Designing a minibinder for Legionella IcmL (DotI)

The target is the Legionella protein IcmL (DotI), shown here as: MINYLQKLLLVCFLLPTFCNASNEQVLNWTQQTLLKTLTLNYKNLDNQLESVKPNYTPEAWEDLRSFLGDKFVAIRDNQLVLHPTAIKTRQLIVQQGFENIIYWRVNQGIKVPELNLNLYFSAVVVKSNKPSYLIQSLTVTKESIN

The starting minibinder is: SEERRRLLGIINEIIEVFHDPLEIVVLYFIHMKGEDEARKFFIRVLRRLSPELKEASLELLEEAFDEFLPRIRRERAERRRRQR

This is the structural model for those sequences.
């Protein structure tokens, strides 16, 4: 009787500590991945996009490319070098899916002054082996700065 | 048949309630382990969530997966068009 209760208490102590470490890692990883994705230089655009592509599922990559379509033309035509910055407020929603598969919804805004845009991303993030996380789904709301 | 219609109704109700977590985990399995493992996952979950589906034919449950996967792919494609 007491052994069962002791095992239950031990599991409860471990779960909150583990979840907190993963949450911070996911938030930081997602922010840095989005910043890297948007840190684009017209001189090296294709290589830069190829370098970040492995952080996305093929479907999420297509979401991103569809969203940014005309912005790539603007970067090339106006010879832009982007300096994105993270908007300070961010949200994380932790969800336990079926069969103990955990996924995260991360809401993160990125300011891109050279495009005159604030970009508000909603990303579904999952655990992966290489890279350690993966953006599985991406939606974006654009807001003009001016 | 009447039984088939009833079981499809239960499947559709489960999919309506759990659409987002089913989509996310199905796509996770497709990416990490392949479509066969995603199909097996989908069937296991339907059988676990409903006693009536526990004994449902494999054919019925595979048909439900074969309708679900193209539907979520169409929903994503449509979402992309709206965001362009």
């Amino acid at each position: 009787m007491i052994n069962y209760l002791q095992k239950l208490l031990l599991v409860c102590f471990l779960l909150p500590t583990f979840c907190n470490a993963s949450n911070e890692q996911v938030l930081n990883w997602t922010q840095q991945t989005l910043l890297k994705t948007l840190t684009l230089n017209y001189k090296n655009l294709d290589n830069q996009l190829e370098s970040v592509k492995p952080n996305y599922t093929p479907e999420a990559w297509e979401d991103l490319r569809s969203f940014l379509g005309d912005k790539f033309v603007a970067i090339r035509d106006n010879q832009l070098v982007l300096h994105p910055t993270a908007i300070k407020t961010r949200q994380l929603i932790v969800q336990q899916g079926f069969e103990n598969i955990i996924y995260w919804r991360v809401n993160q805004g990125i300011k891109v002054p050279e495009l005159n845009l604030n970009l508000y991303f909603s990303a579904v993030v999952v655990k992966s082996n290489k890279p350690s996380y993966l953006i599985q789904s991406l939606t974006v709301t654009k807001e003009s700065i001016n | 048949s009447e039984e088939r219609r009833r079981l499809l109704g239960i499947i559709n109700e489960i999919i309506e309630v759990f659409h987002d977590p089913l989509e996310i985990v199905v796509l996770y399995f497709i990416h990490m382990k392949g479509e066969d493992e995603a199909r097996k996952f989908f069937i296991r979950v339907l059988r676990r969530l409903s006693p009536e589906l526990k004994e449902a034919s494999l054919e019925l449950l595979e048909e439900a997966f074969d309708e679900f996967l193209p539907r979520i792919r169409r929903e994503r494609a449509e979402r992309r068009r709206r965001q362009r």

All structures and binding outcomes here are computed rather than measured.

1. We begin with P21->F in the binder's first helix, and it ranks far worse than the baseline, our best design so far. The proline rests against F98 on a target strand. With phenylalanine, no reliable pose emerges, so we can only suspect that a rigid ring fits poorly there.

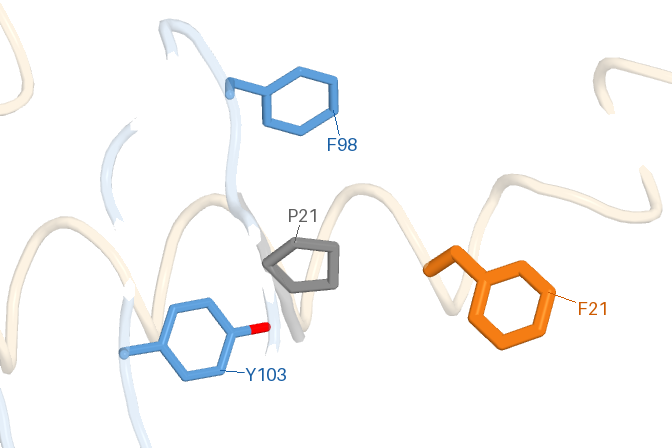
P21->F on the earlier pose near target F98 and Y103, with the old side chain gray, the new one orange and target residues blue. These views use one predicted model apiece and draw its polar contacts as dashes; a bond that most other predictions lack is treated as absent in the text.

2. F41->G, in helix 2, is predicted to diminish binding sharply. The phenylalanine lies against target F98 and E99, while the variant cannot be placed with confidence. Glycine removes that packing surface and may also loosen the helix.

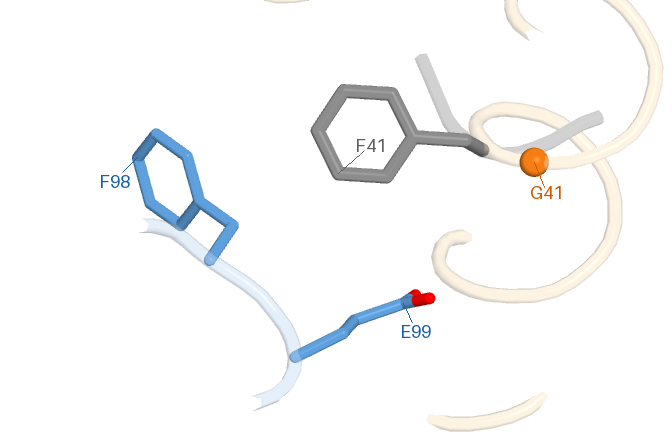
F41->G on the earlier pose, beside target F98 and E99.

3. With R80->L in helix 4, the binder is predicted to bind more weakly. The arginine forms salt bridges with target E62 and D63 and hydrogen bonds with S66 and the E59 backbone. Leucine merely touches D63, and binder R76 loses its hydrogen bond to the target's Q136 backbone. This acidic helix seems to want a positive partner.

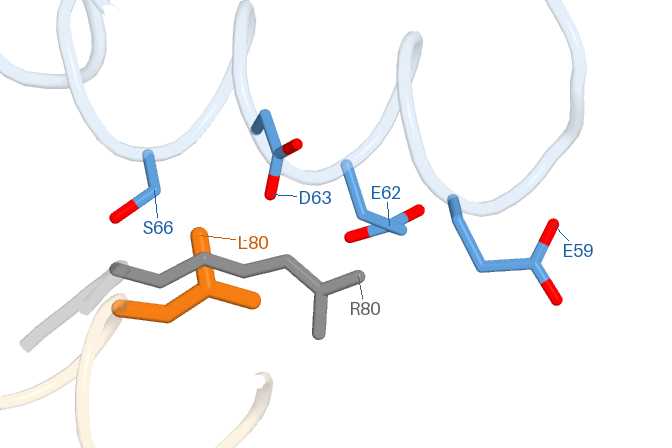
R80->L with target E59, E62, D63 and S66.

4. Y28->F, in helix 1, is inferior by the score. Both rings sit against target I101 and V126, so the contacts do not explain why the hydroxyl matters. Elsewhere there are gains and losses: binder R48 pairs with target E99, for example, while binder L49 leaves target F98.

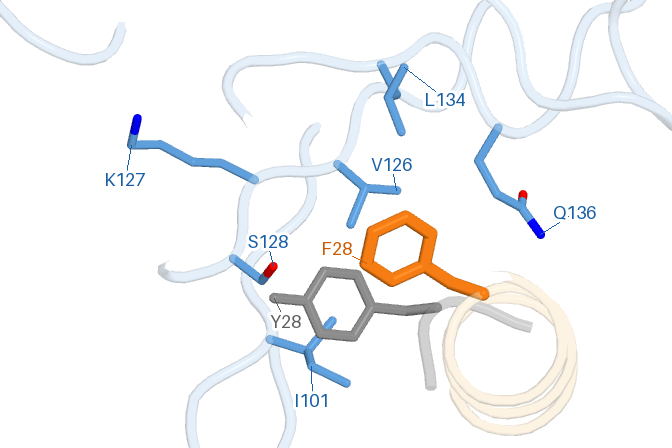
Y28->F among target I101, V126, K127, S128, L134 and Q136.

5. This round tries F41->P, which ranks far worse. Where phenylalanine covers target F98 and E99, proline yields no trustworthy pose. It lacks the backbone NH that a helix uses for hydrogen bonding, and its short ring probably cannot fill the space.

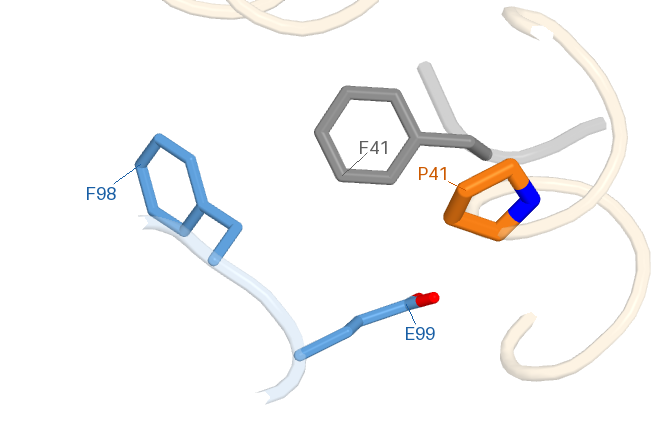
F41->P on the earlier pose, next to target F98 and E99.

6. Near the end of helix 4, Q83->R is expected to hurt. Glutamine and arginine both lean on target T139. The added charge finds no salt bridge, but the contacts offer no clear cause for the drop.

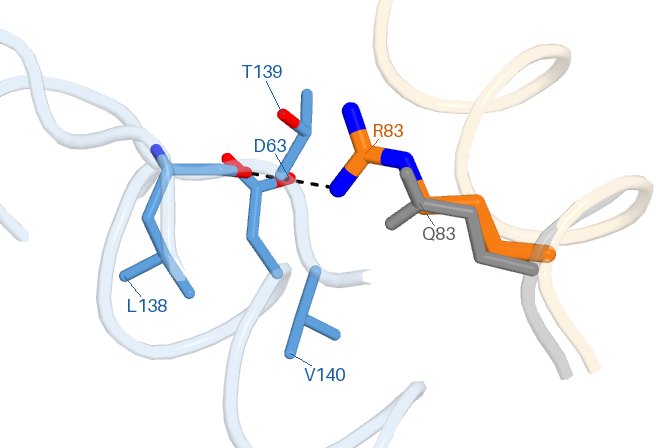
Q83->R near target D63, L138, T139 and V140.

7. R76->S, also in helix 4, ranks about the same, so the baseline stands. Arginine pairs with target D63, touches S137 and hydrogen-bonds to the Q136 backbone; serine holds no lasting contact. Other contacts come and go, and gains such as a backbone hydrogen bond between binder Y28 and target Q136 may compensate.

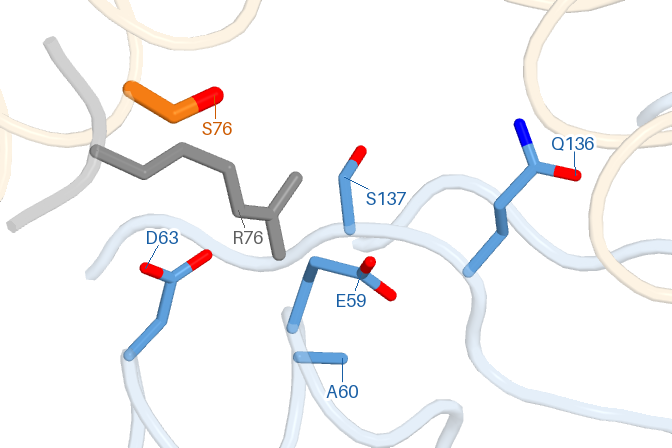
R76->S with target E59, A60, D63, Q136 and S137.

8. At the same position, R76->L is predicted to diminish binding. Leucine also gives up the links to target D63, Q136 and S137, although binder R48 gains a salt bridge with target E99. Since serine is tolerated, lost charge alone is a poor explanation. Perhaps a greasy side chain is less welcome in these polar surroundings.

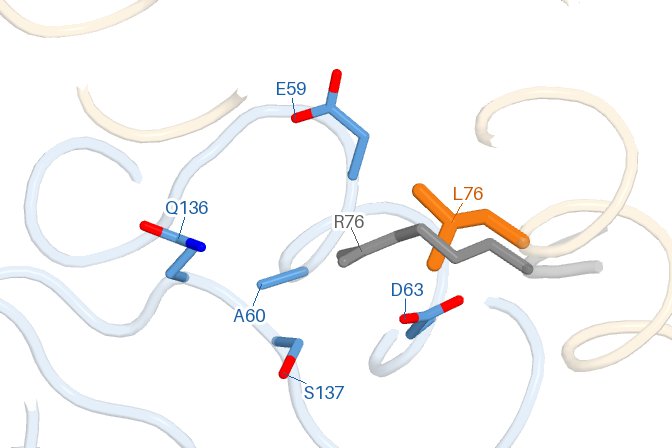
R76->L with target E59, A60, D63, Q136 and S137.

9. Q83->I ranks worse. Isoleucine keeps glutamine's contact with target T139 and adds F67, while binder H31 parts from target L134. An extra hydrophobic contact, then, does not guarantee a better design.

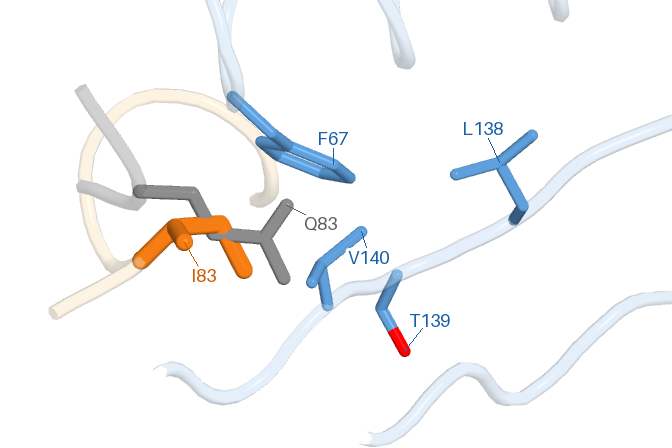
Q83->I near target F67, L138, T139 and V140.

10. Now two substitutions come together, L22->V in helix 1 and F41->R in helix 2, and the variant is predicted to bind far more weakly. Both original residues press on target F98, with F41 also reaching E99. No dependable pose results. Shortening one side chain and charging the other may disrupt this hydrophobic cluster, but we cannot divide the blame.

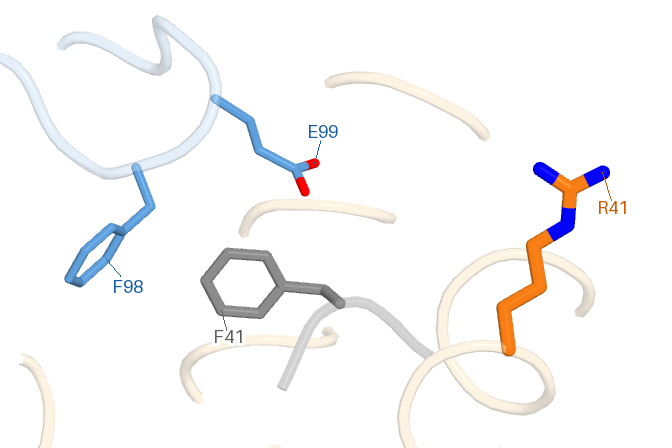
F41->R on the earlier pose, beside target F98 and E99.

11. F18->M, in helix 1, is about level by the score and is not kept. Methionine takes over the contact with target F98, while binder R80 loses its salt bridge to target E62. An aromatic ring appears unnecessary here.

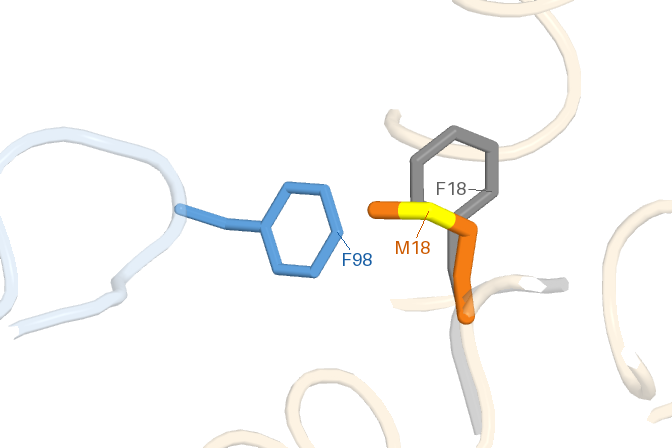
F18->M against target F98.

12. P21->R is predicted to boost binding and becomes the baseline. Like proline, arginine lies against target F98, with no new salt bridge to explain the gain. Its flexible chain may settle where phenylalanine's ring could not, and arginine generally suits a helix better than proline does.

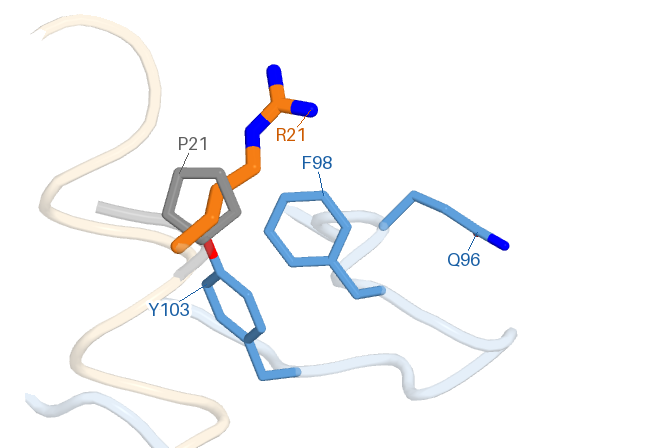
P21->R near target Q96, F98 and Y103.

13. Together, H31->N in helix 1 and F41->M in helix 2 are superior by the score, and we carry both forward. Asparagine keeps histidine's contact with target T57, drops L134 and adds a hydrogen bond to E59. Methionine stays on target E99 but leaves F98, which binder V25 now touches. Binder F29 also reaches target E99, while binder R80 loses its backbone hydrogen bond to target S66. The new polar link and the repacking could both contribute; neither substitution is tested alone.

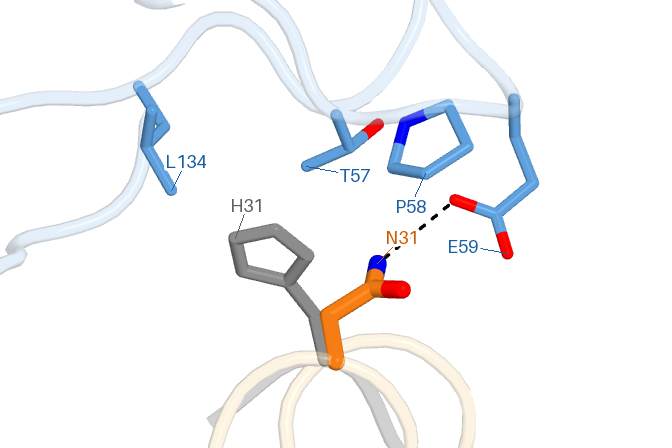
H31->N with target T57, P58, E59 and L134.

14. Combining F18->D and N31->M, both in helix 1, is expected to hurt. Aspartate still touches target F98, but puts a negative charge against a nonpolar ring. Methionine retains target T57 and regains L134 while forfeiting the hydrogen bond to E59. Either substitution could be responsible.

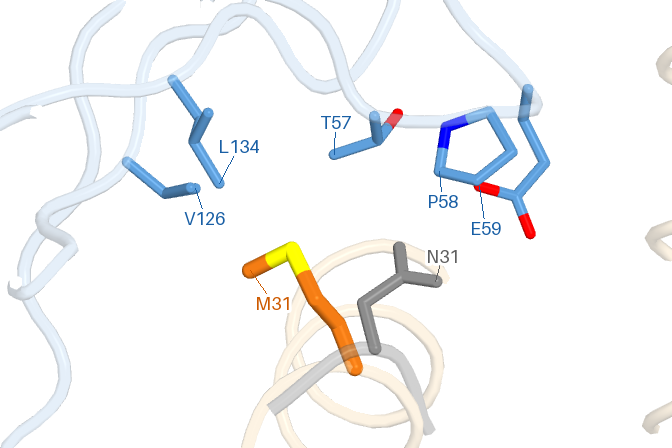
N31->M among target T57, P58, E59, V126 and L134.

15. R84->Q, at the binder's tail, leaves predicted binding essentially unchanged and is set aside. Arginine only grazes target S66 and K142, and glutamine grazes just S66. Binder R80 recovers its backbone hydrogen bond to target S66, with no evident benefit.

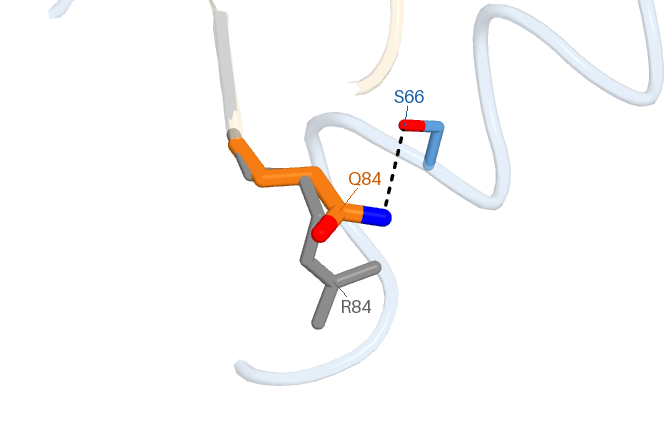
R84->Q beside target S66.

16. With L27->Y in helix 1, the binder is predicted to bind more tightly, giving us a new baseline. Leucine scarcely reaches target E59 and Q136, whereas tyrosine rests against both. Its longer, partly polar side chain plausibly suits these polar neighbors. Binder V45 also gains target E99, and binder R80 regains the backbone hydrogen bond to target S66.

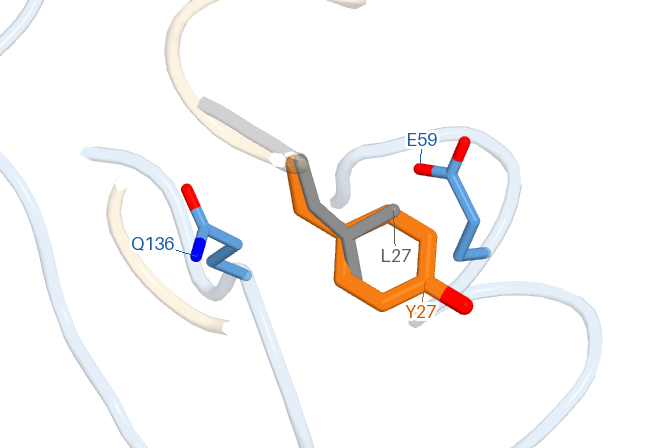
L27->Y near target E59 and Q136, with the old binder laid onto the new pose.

17. R79->E, in helix 4, ranks about the same and is not adopted. Arginine lies against target T139, which glutamate hardly brushes. Binder Q83 picks up target F67, and the backbone bond from binder R80 to target S66 goes again. This position seems to tolerate even a charge reversal.

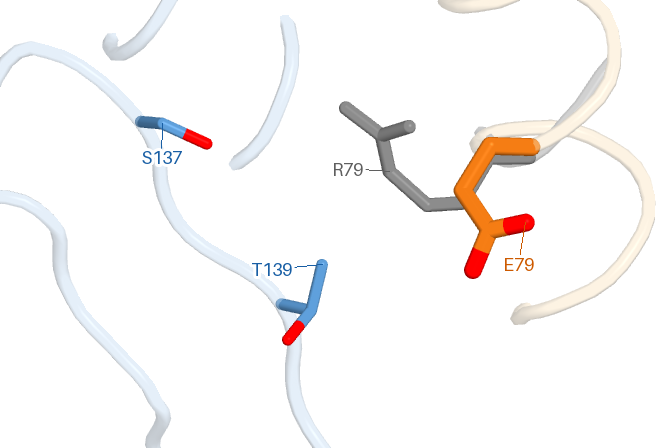
R79->E near target S137 and T139.

18. Pairing Y27->N in helix 1 with Q83->M in helix 4 is expected to make little difference, so the baseline stays. Asparagine keeps target Q136 but loses E59, while methionine extends from target T139 to D63 and V140. Binder N31 loses its hydrogen bond to target E59, and binder R80 loses some contact with target D63 and S66. Gains and losses may cancel, or both substitutions may be neutral.

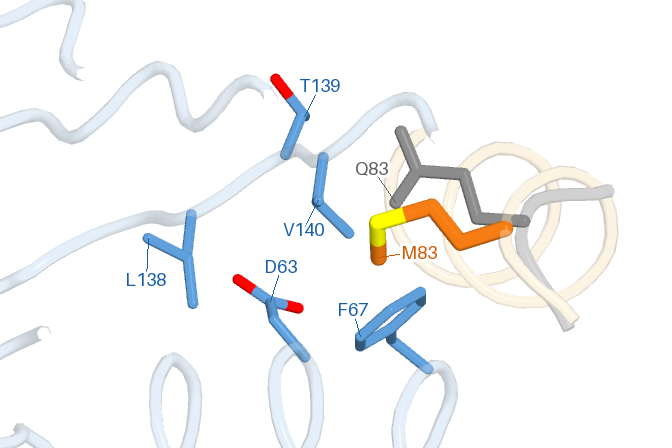
Q83->M among target D63, F67, L138, T139 and V140.

The best design overall comes from round 16 and carries P21->R, L27->Y, H31->N and F41->M. It ranks far better than the start, and its interface is modelled with confidence.

Its sequence is: SEERRRLLGIINEIIEVFHDRLEIVVYYFINMKGEDEARKMFIRVLRRLSPELKEASLELLEEAFDEFLPRIRRERAERRRRQR

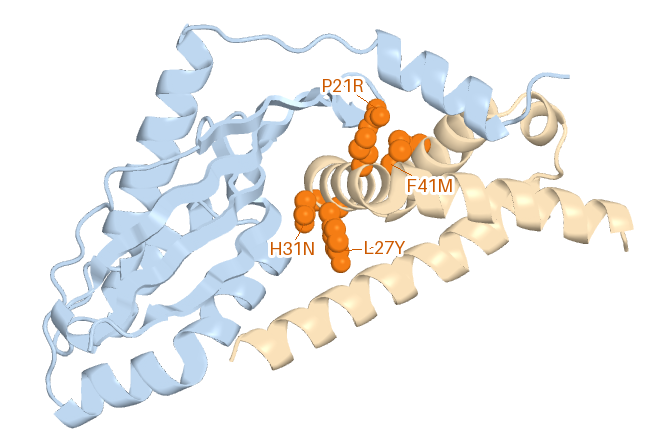
The final complex, with the target pale blue, the binder pale orange and side chains that differ from the start as orange spheres.

So what does this target want? The predictions favor a largely hydrophobic cradle around its F98, built from binder F18, L22, V25, V45 and L49, together with R21. Methionine also serves at 18, but phenylalanine at 21 is best avoided. Position 41 seems to need a sizable nonpolar side chain, phenylalanine or methionine; designs with glycine, proline or arginine there rank far worse, though arginine is never tried alone. Nearby, binder R44 and R48 pair with target E99.

Along helix 1, binder I24 covers target Y103 and V124, and tyrosine is preferred to phenylalanine at 28, against target I101 and V126. Beside target E59, the favored design offers side chains with polar groups, Y27 and N31.

On helix 4, the predictions favor keeping R80 against target E62 and D63. They accept arginine or serine at 76, disfavor leucine at both 76 and 80, and prefer glutamine to arginine or isoleucine at 83. Positions 79 and 84 appear more forgiving.